Side-chain chemistry at the interface of a nanobody and a DinB-like domain

A tryptophan, with its broad aromatic face, stands out on one helix of the DinB-like domain-containing protein that serves as the target here. Aspartates, glutamates and an arginine lie in the helices and loops around it. The binder is a nanobody, altered in rounds that each start from the best design so far, called the template. All structures and effects on binding are computed from a model's assessment of the interface, and none is measured.

The target sequence is: MTAAPPQAGEYPEPIQRFIDLVPAGDILRTLHEQGTETAVYLRSLSEDLGWARPADDRWSLRELVGHMLDTERVMVAAALHFGRGHECDMPGLNAQGWVDASEYDDRTLADLCNEFEPLRAANVQMFACLDTPDWLRTGTVDGAPYTPRGIAWFLAGHTNYHMDVARAEYA

The starting nanobody is: DVQLQESGGGLVQAGGSLRLSCAASGSISSFYKIGWWRQAPGKEREFVARIKSNGKIRLADSVKGRFTISIDSAENTLALQMNRLKPEDTAVYYCFAVKRRAYWGQGTQVTVSS

Predicted complex (target, then binder):
Amino acid sequence: MTAAPPQAGEYPEPIQRFIDLVPAGDILRTLHEQGTETAVYLRSLSEDLGWARPADDRWSLRELVGHMLDTERVMVAAALHFGRGHECDMPGLNAQGWVDASEYDDRTLADLCNEFEPLRAANVQMFACLDTPDWLRTGTVDGAPYTPRGIAWFLAGHTNYHMDVARAEYA
Amino acid sequence: DVQLQESGGGLVQAGGSLRLSCAASGSISSFYKIGWWRQAPGKEREFVARIKSNGKIRLADSVKGRFTISIDSAENTLALQMNRLKPEDTAVYYCFAVKRRAYWGQGTQVTVSS
Repeated sequence: MTAAPPQAGEYPEPIQRFIDLVPAGDILRTLHEQGTETAVYLRSLSEDLGWARPADDRWSLRELVGHMLDTERVMVAAALHFGRGHECDMPGLNAQGWVDASEYDDRTLADLCNEFEPLRAANVQMFACLDTPDWLRTGTVDGAPYTPRGIAWFLAGHTNYHMDVARAEYA
Repeated sequence: DVQLQESGGGLVQAGGSLRLSCAASGSISSFYKIGWWRQAPGKEREFVARIKSNGKIRLADSVKGRFTISIDSAENTLALQMNRLKPEDTAVYYCFAVKRRAYWGQGTQVTVSS
């Protein structure tokens, strides 16, 4: 199950672009290694880059990392509900609104990594405890269909996407 | 490019007051945030206070109730009013502004004697 990517219907079509960024292989290993590699990279940067924005209407690097934290929490809460057999509609994320309400830009990259790394590690353990049928239980997030498998691949791809942006546009 | 110039530093007795100013080369309203950091000898630079473009103010816990940050739109300056100063407030105070990156002033020395 963990090496088989999600199929159509396990995530909404606009999410496909993130799924496409996930390398073949065991998703639990991918998520685990990604958590470590992301934190290593961000900690290697000068803290002055934490305030960097590619343009006036773009997030700072700190806010981009904060968005990854928000996304992880929302989507893993949904995966937990669905994986436990509670196939319900979960509230979605208001990406720009939550970053605007946050103070992520006042936190150092190192401090944000101190939150991200254990958050990812705990979530990988939650996924690891799912049995094969649980990975395929379908619920909705803000009305769009997801399985826990669709969510796991989404998280990996979403993190890859934003870290590609960080490397290309912030460094 | 953004240039920031601090003024108003000096020597003051504990319990006294001091007002720092920061002049910016561009309109202060164009920054996402503007504020103050400080660096004591042998220590890392630490956050003091900032104002965001949406008007939100944040102060470090160590200065809440004693320091006030404000913008004078007519003079295009940022101010830091520092009351009930303590020897622990001794530091170089830096103005900073954020647009697409952080810009820093040269710093102004504040020394609080006991």

Numbering runs sequentially along each chain rather than by an antibody scheme, and every replacement is made in the binder.

The first round combines Tyr32Thr in CDR1, Arg50Leu and Arg58His in CDR2, and Arg100Lys in CDR3. The starting design has no reliable placement on the target, so the old residues have no known partners. With these replacements, the binder is predicted to grip the target less well. It remains unplaced, leaving no contacts to explain the decline.

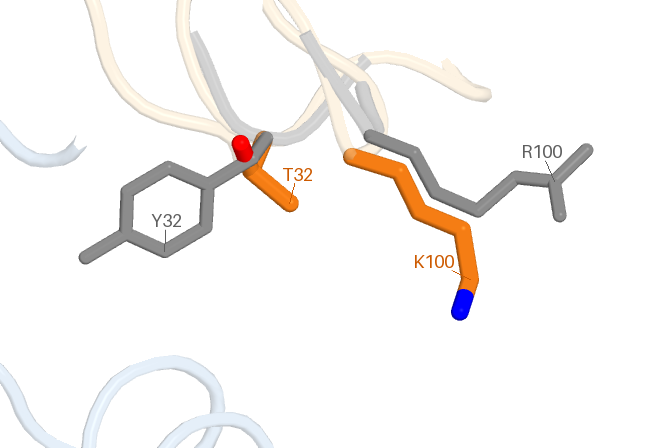
Arg100Lys and Tyr32Thr, with the old binder laid onto the new pose, old side chains in gray and new ones in orange, and no target residue (blue in other close-ups) near enough to draw. These views use one predicted model apiece and draw its polar contacts as dashes; a bond that most other predictions lack is treated as absent in the text.

The second round returns to the starting design for Arg50Tyr and Val98Trp, putting aromatic rings into CDR2 and CDR3 where contacts are still undefined. The pair pushes predicted binding downward. Again no dependable pose emerges, and neither ring can be blamed separately.

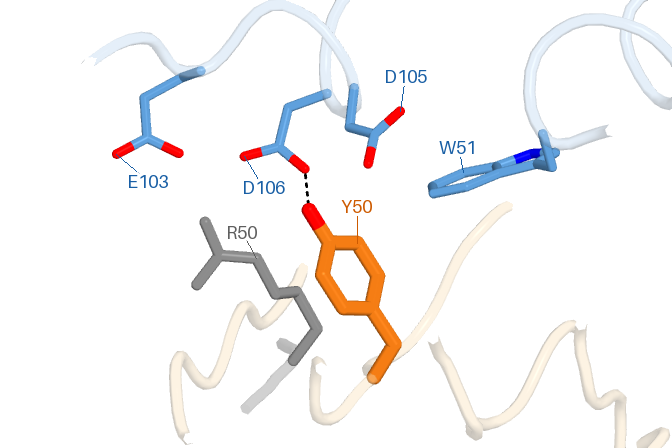
Arg50Tyr, with target residues Trp51, Glu103, Asp105 and Asp106.

The third round tests Arg100Val alone, exchanging a long cation with no assigned partner for a short, branched hydrocarbon. Under this replacement, the interface is expected to weaken. The loss belongs to this one position, but without a trustworthy pose its cause is unknown.

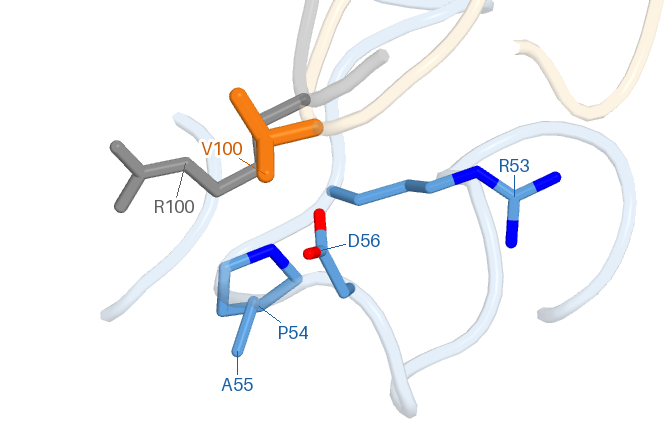
Arg100Val, with target residues Arg53, Pro54, Ala55 and Asp56.

The fourth round pairs Tyr32His with Lys56Arg in CDR2, neither old residue having an established contact. With these two, the modelled grip improves, and the variant becomes the template. The binder now has a defined position. Its His32 rests against the target's Arg53 and hydrogen-bonds to the backbone of target Asp56, while its Arg56 forms a salt bridge with target Glu103. A compact ring that can both stack and hydrogen-bond plausibly suits the target loop, although the credit cannot be divided between the replacements.

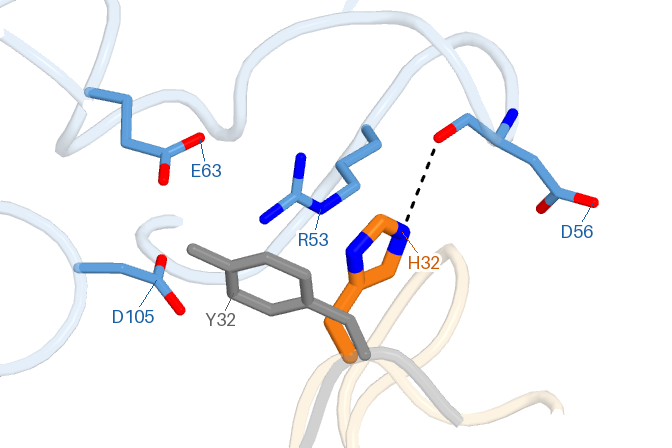
Tyr32His, with target residues Arg53, Asp56, Glu63 and Asp105.

The fifth round introduces Lys52Asn and Val98Tyr. In the template, Lys52 of CDR2 is salt-bridged to the target's Glu103, and Val98 lies against the target's Trp51. Together the replacements drive predicted binding sharply downward, and the pose becomes uncertain. Asparagine cannot supply the charge, and tyrosine may be too large for the space beside the tryptophan; either could contribute.

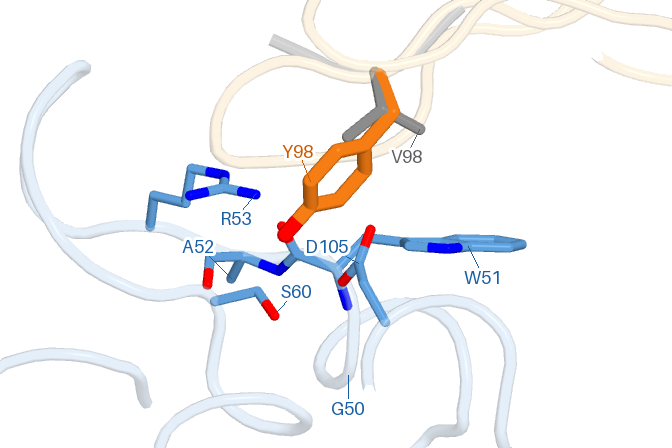
Val98Tyr, with the variant laid onto the earlier pose, among target residues including Trp51, Ala52 and Arg53.

The sixth round makes Lys52Pro and Lys99Tyr. The first lysine pairs with the target's Glu103, and the second, in CDR3, only grazes target Arg53 and Asp56. Under these replacements, the computed interface becomes much weaker, with no reliable placement. Removing two cations near acidic residues is a likely cost, and proline may also distort the CDR2 backbone.

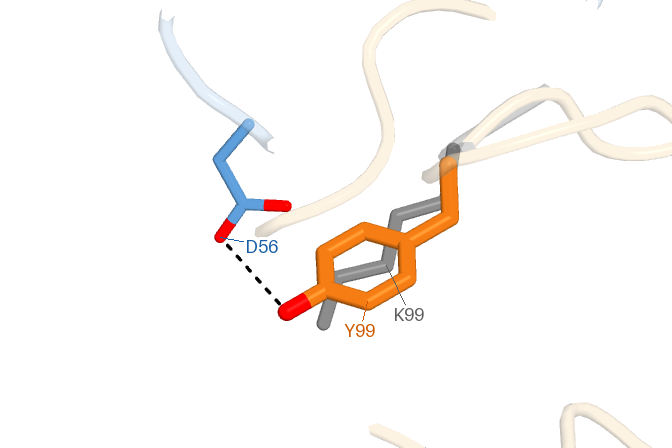
Lys99Tyr, with target residue Asp56.

The seventh round tries Lys52Leu, again at the partner of target Glu103, along with Phe96Trp, where the phenylalanine makes only light contact with target Trp51. With this pair, the predicted grip is about the same, and the template is kept. Leu52 scarcely reaches the glutamate, but Trp96 settles against the target tryptophan. The binder's Lys33 also gains packing against target Asp105 and is no longer close to the like-charged target Arg62. These gains may offset the lost salt bridge, which is evidently dispensable in this combination.

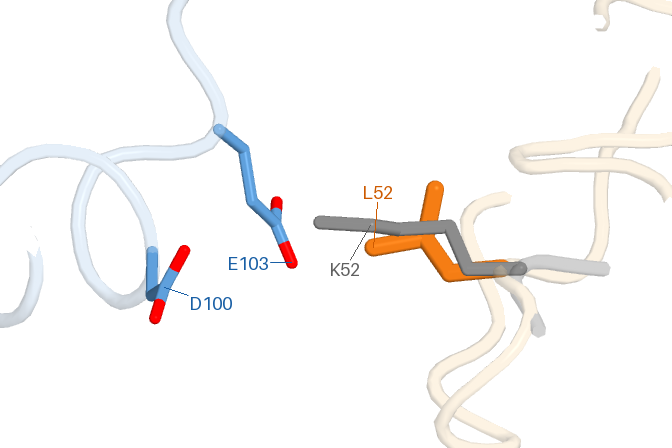
Lys52Leu, with target residues Asp100 and Glu103.

The eighth round combines His32Tyr, Lys33Ala, Arg56Lys and Ala102Pro. His32 engages the target's Arg53 and Asp56, and the binder's Arg56 pairs with target Glu103. Lys33 bridges to target Asp105 and Asp106, sits near target Arg62 and, like Ala102 of CDR3, touches target Trp51. The set moves predicted binding downward, and no clear pose survives. It undoes both replacements of the fourth round, removes a cation and constrains CDR3, so several causes are possible.

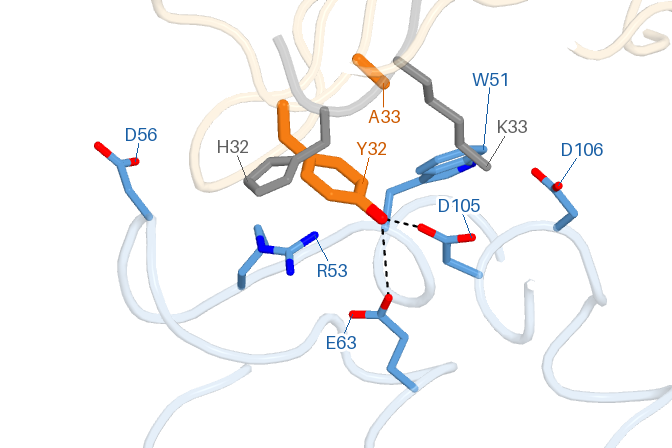
His32Tyr and Lys33Ala, with target residues including Trp51, Arg53, Asp56, Asp105 and Asp106.

The ninth round makes only Val98Thr, at a residue lying against the target's Trp51. Under this replacement, the interface is predicted to strengthen, and the variant becomes the template. Threonine keeps the same contact and nearly the same shape, with a hydroxyl in place of a methyl group. The contacts do not explain the gain, though a small, partly polar residue may suit the charged surroundings of the tryptophan.

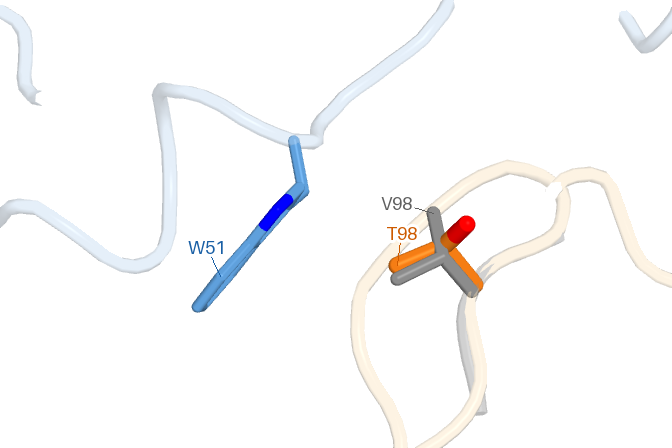
Val98Thr, with target residue Trp51.

The tenth round brings Arg50Lys, Arg56Thr, Thr98Ile and Arg101Lys. The binder's Arg50 bridges to target Glu103 and Asp106, and its Arg56 to Glu103. Thr98 contacts target Trp51, while Arg101 brushes that residue and target Ala52. With all four, the expected grip is far poorer, and the binder loses its defined position. Lost charge at position 56 and a larger, nonpolar residue at 98 are reasonable suspects, but neither is isolated.

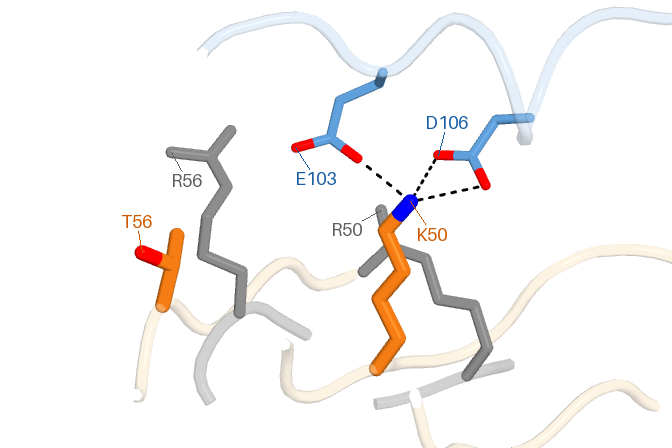
Arg50Lys and Arg56Thr, with target residues Glu103 and Asp106.

The eleventh round introduces Ser30Asp, Ser53Asn, Lys99Arg and Arg100Phe. Neither serine has a lasting contact, and Lys99 only skims the target's Trp51, Arg53 and Asp56. Arg100 lies on target Ala55, hydrogen-bonds to the backbone of target Pro54, and makes a backbone-to-backbone hydrogen bond with target Arg53. These replacements push predicted binding upward, and all four enter the template.

Arg99 now forms a salt bridge with target Asp56. Phe100 gives up the bond to Pro54 but keeps the one to Arg53, and covers both Ala55 and Asp56. The binder's Lys33 also ends up clear of target Arg62. Since Asp30 and Asn53 find no steady partners, the gain probably comes from CDR3, where arginine offers reach and phenylalanine a flat packing surface.

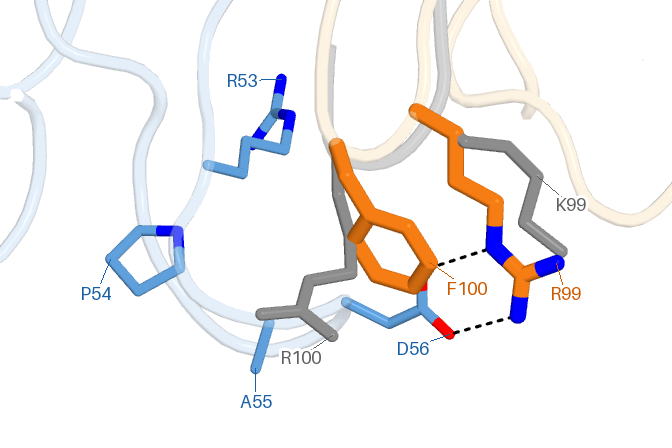
Arg100Phe and Lys99Arg, with target residues Arg53, Pro54, Ala55 and Asp56.

The twelfth round pairs Arg101Gln with Ala102Leu. The arginine lightly touches the target's Trp51 and Ala52, and the alanine sits against Trp51. Under this pair, the modelled interface becomes much weaker and its geometry unreliable. Leucine may crowd a space that fits a methyl group, although losing a positive charge near an acidic surface could matter too.

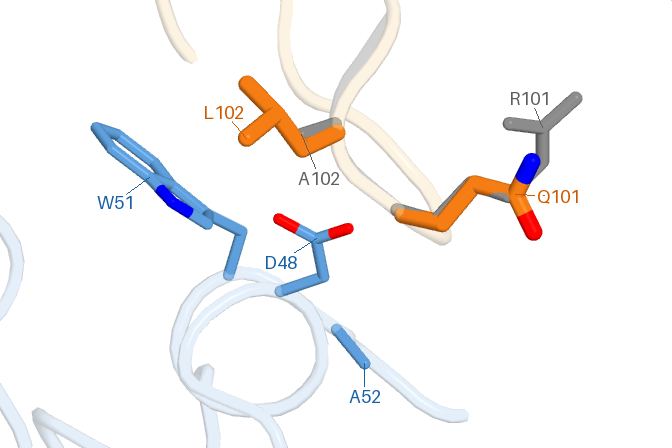
Ala102Leu and Arg101Gln, with target residues Asp48, Trp51 and Ala52.

The thirteenth round makes His32Gln, Lys33Ser, Lys52Thr and Arg56His. His32 lies along the target's Arg53 and Asp56, Lys33 bridges to target Asp105 and Asp106, and both CDR2 residues pair with target Glu103. With these replacements, the binder is predicted to hold far less well, and it has no settled pose. Stripping several cations at once probably leaves the acidic patch poorly matched, while the histidine ring at position 32 is lost as well.

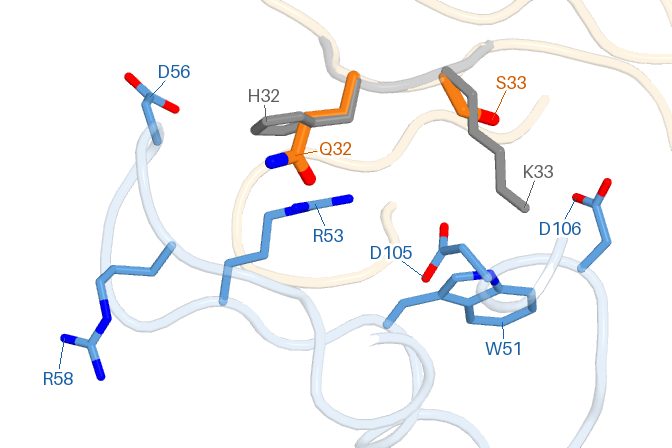
Lys33Ser and His32Gln, with the variant laid onto the earlier pose, near target residues including Arg53, Asp56, Asp105 and Asp106.

The fourteenth round combines Lys33Ser, Arg50Leu, Asn54Tyr and Phe100Arg. Lys33 and Arg50 between them bridge to the target's Glu103, Asp105 and Asp106. Asn54 just reaches target Asp100, and Phe100 lies along the target loop at Arg53, Ala55 and Asp56. The combination sends predicted binding steeply downward, leaving the placement in doubt. Both charge pairing and aromatic packing are removed, so the loss may be cumulative.

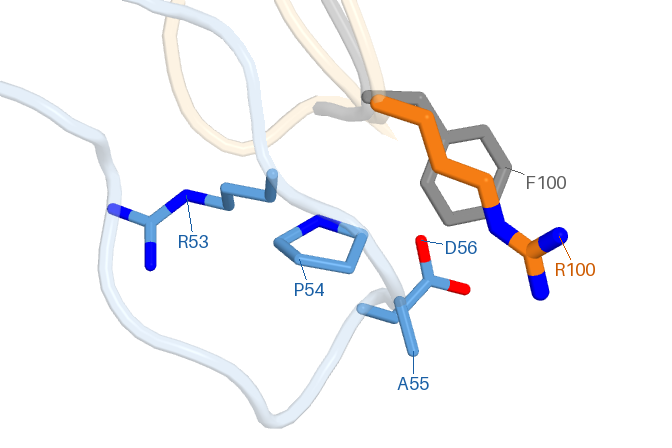
Phe100Arg, with target residues Arg53, Pro54, Ala55 and Asp56.

The fifteenth round makes Ser29Asp, at a residue with no stable partner, and Lys33Ser, at the lysine that bridges to target Asp105 and Asp106 and hydrogen-bonds to the Asp105 backbone. Under these replacements, the computed interface is neither clearly stronger nor weaker, and the template stays. Neither new residue holds a contact, but the binder's Arg56 gains a hydrogen bond to the backbone of target Asp100, which may compensate. Despite its many interactions, Lys33 appears replaceable here, so its removal alone is unlikely to explain the earlier declines.

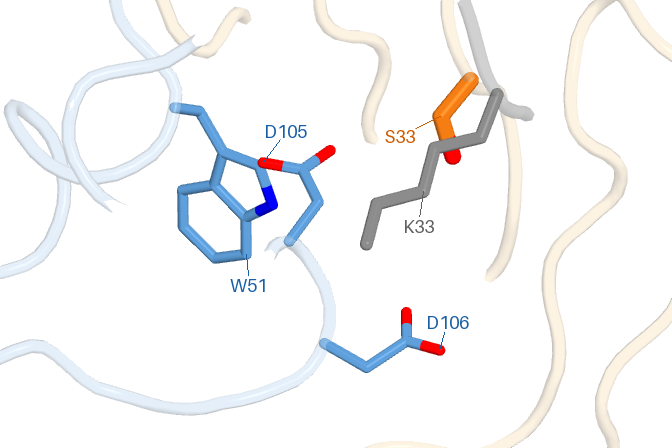
Lys33Ser, with target residues Trp51, Asp105 and Asp106.

The sixteenth round pairs Arg50His with Arg56Lys. Both arginines form salt bridges with the target's Glu103, and Arg50 also with target Asp106. With this pair, the predicted grip improves, and both replacements pass into the template. His50 makes only glancing contact with Asp106, but Lys56 retains the bridge to Glu103 and the binder's Lys52 extends its pairing to Asp106. Elsewhere, the binder's Ala102 meets target Asp48, to which framework Trp104 now hydrogen-bonds. Fewer bulky cations competing for the same carboxylates may let the binder seat more fully.

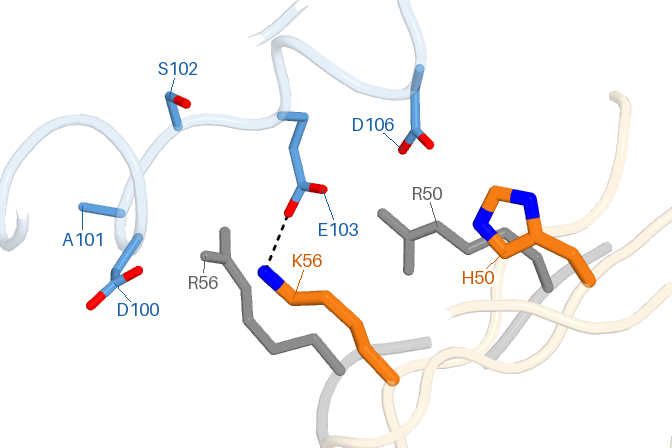
Arg56Lys and Arg50His, with target residues including Asp100, Glu103 and Asp106.

The seventeenth round tests Arg99Asn alone, at the residue salt-bridged to the target's Asp56. This replacement pushes predicted binding far downward, and the pose is no longer dependable. Asparagine is short and neutral, whereas both lysine and arginine have supported a defined pose here. A long, positive side chain therefore seems important at this position.

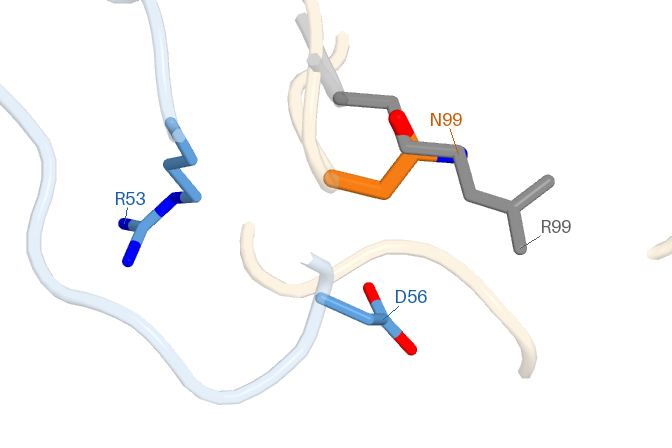
Arg99Asn, with target residues Arg53 and Asp56.

The eighteenth round introduces Lys52Ile, Arg99His, Phe100Thr and Ala102Tyr. Lys52 pairs with the target's Glu103 and Asp106, and Arg99 with target Asp56. Phe100 lies along the target's Arg53 loop, and Ala102 against target Asp48 and Trp51. Under these replacements, the interface is expected to become much weaker, and no credible pose remains. Losing Arg99 could be enough, judging by the previous round, though the other replacements may add to the damage.

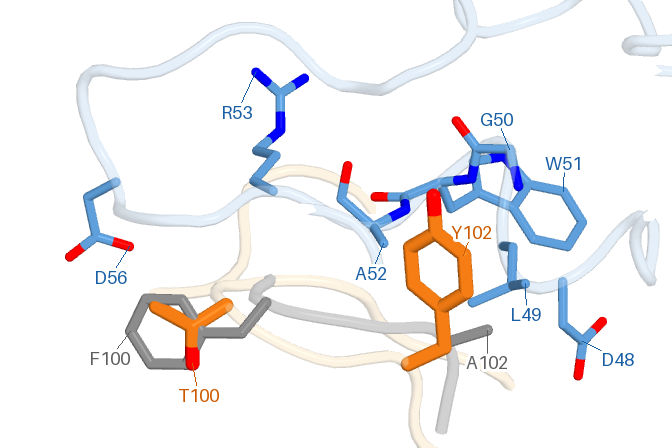
Ala102Tyr and Phe100Thr, with the variant laid onto the earlier pose, among target residues including Asp48, Trp51, Arg53 and Asp56.

The best design overall is that of the sixteenth round, which has a confidently modelled interface and is predicted to bind far better than the start. It carries Ser30Asp, Tyr32His, Arg50His, Ser53Asn, Val98Thr, Lys99Arg and Arg100Phe, with position 56 back at its original lysine.

Its sequence is: DVQLQESGGGLVQAGGSLRLSCAASGSISDFHKIGWWRQAPGKEREFVAHIKNNGKIRLADSVKGRFTISIDSAENTLALQMNRLKPEDTAVYYCFATRFRAYWGQGTQVTVSS

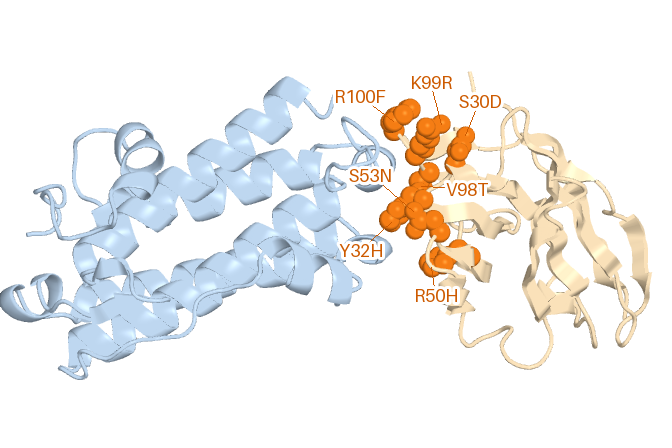
The final complex, with the target in pale blue, the binder in pale orange and the side chains that differ from the start as orange spheres.

The predictions favor a binder that meets three parts of this target. Around target Trp51, they favor the binder's aromatic Trp37, Phe96 and Trp104, the last also hydrogen-bonding to target Asp48, together with small residues, threonine at 98 and alanine at 102. Along the target loop from Arg53 to Asp56, they favor histidine at binder position 32 to pack and hydrogen-bond, phenylalanine at 100 to cover the loop, and above all arginine at 99 to pair with the aspartate.

At the target's Glu103, Asp105 and Asp106, the predictions favor lysines at binder positions 33, 52 and 56, with histidine rather than another cation at 50. Either Lys33 or Lys52 can be given up when other contacts are gained, but variants that remove several of these charges fare poorly. The changes to avoid are a short, neutral residue at 99, wholesale loss of positive charge and, more tentatively because it is never tested alone, added bulk at 98 or 102 beside the target's tryptophan.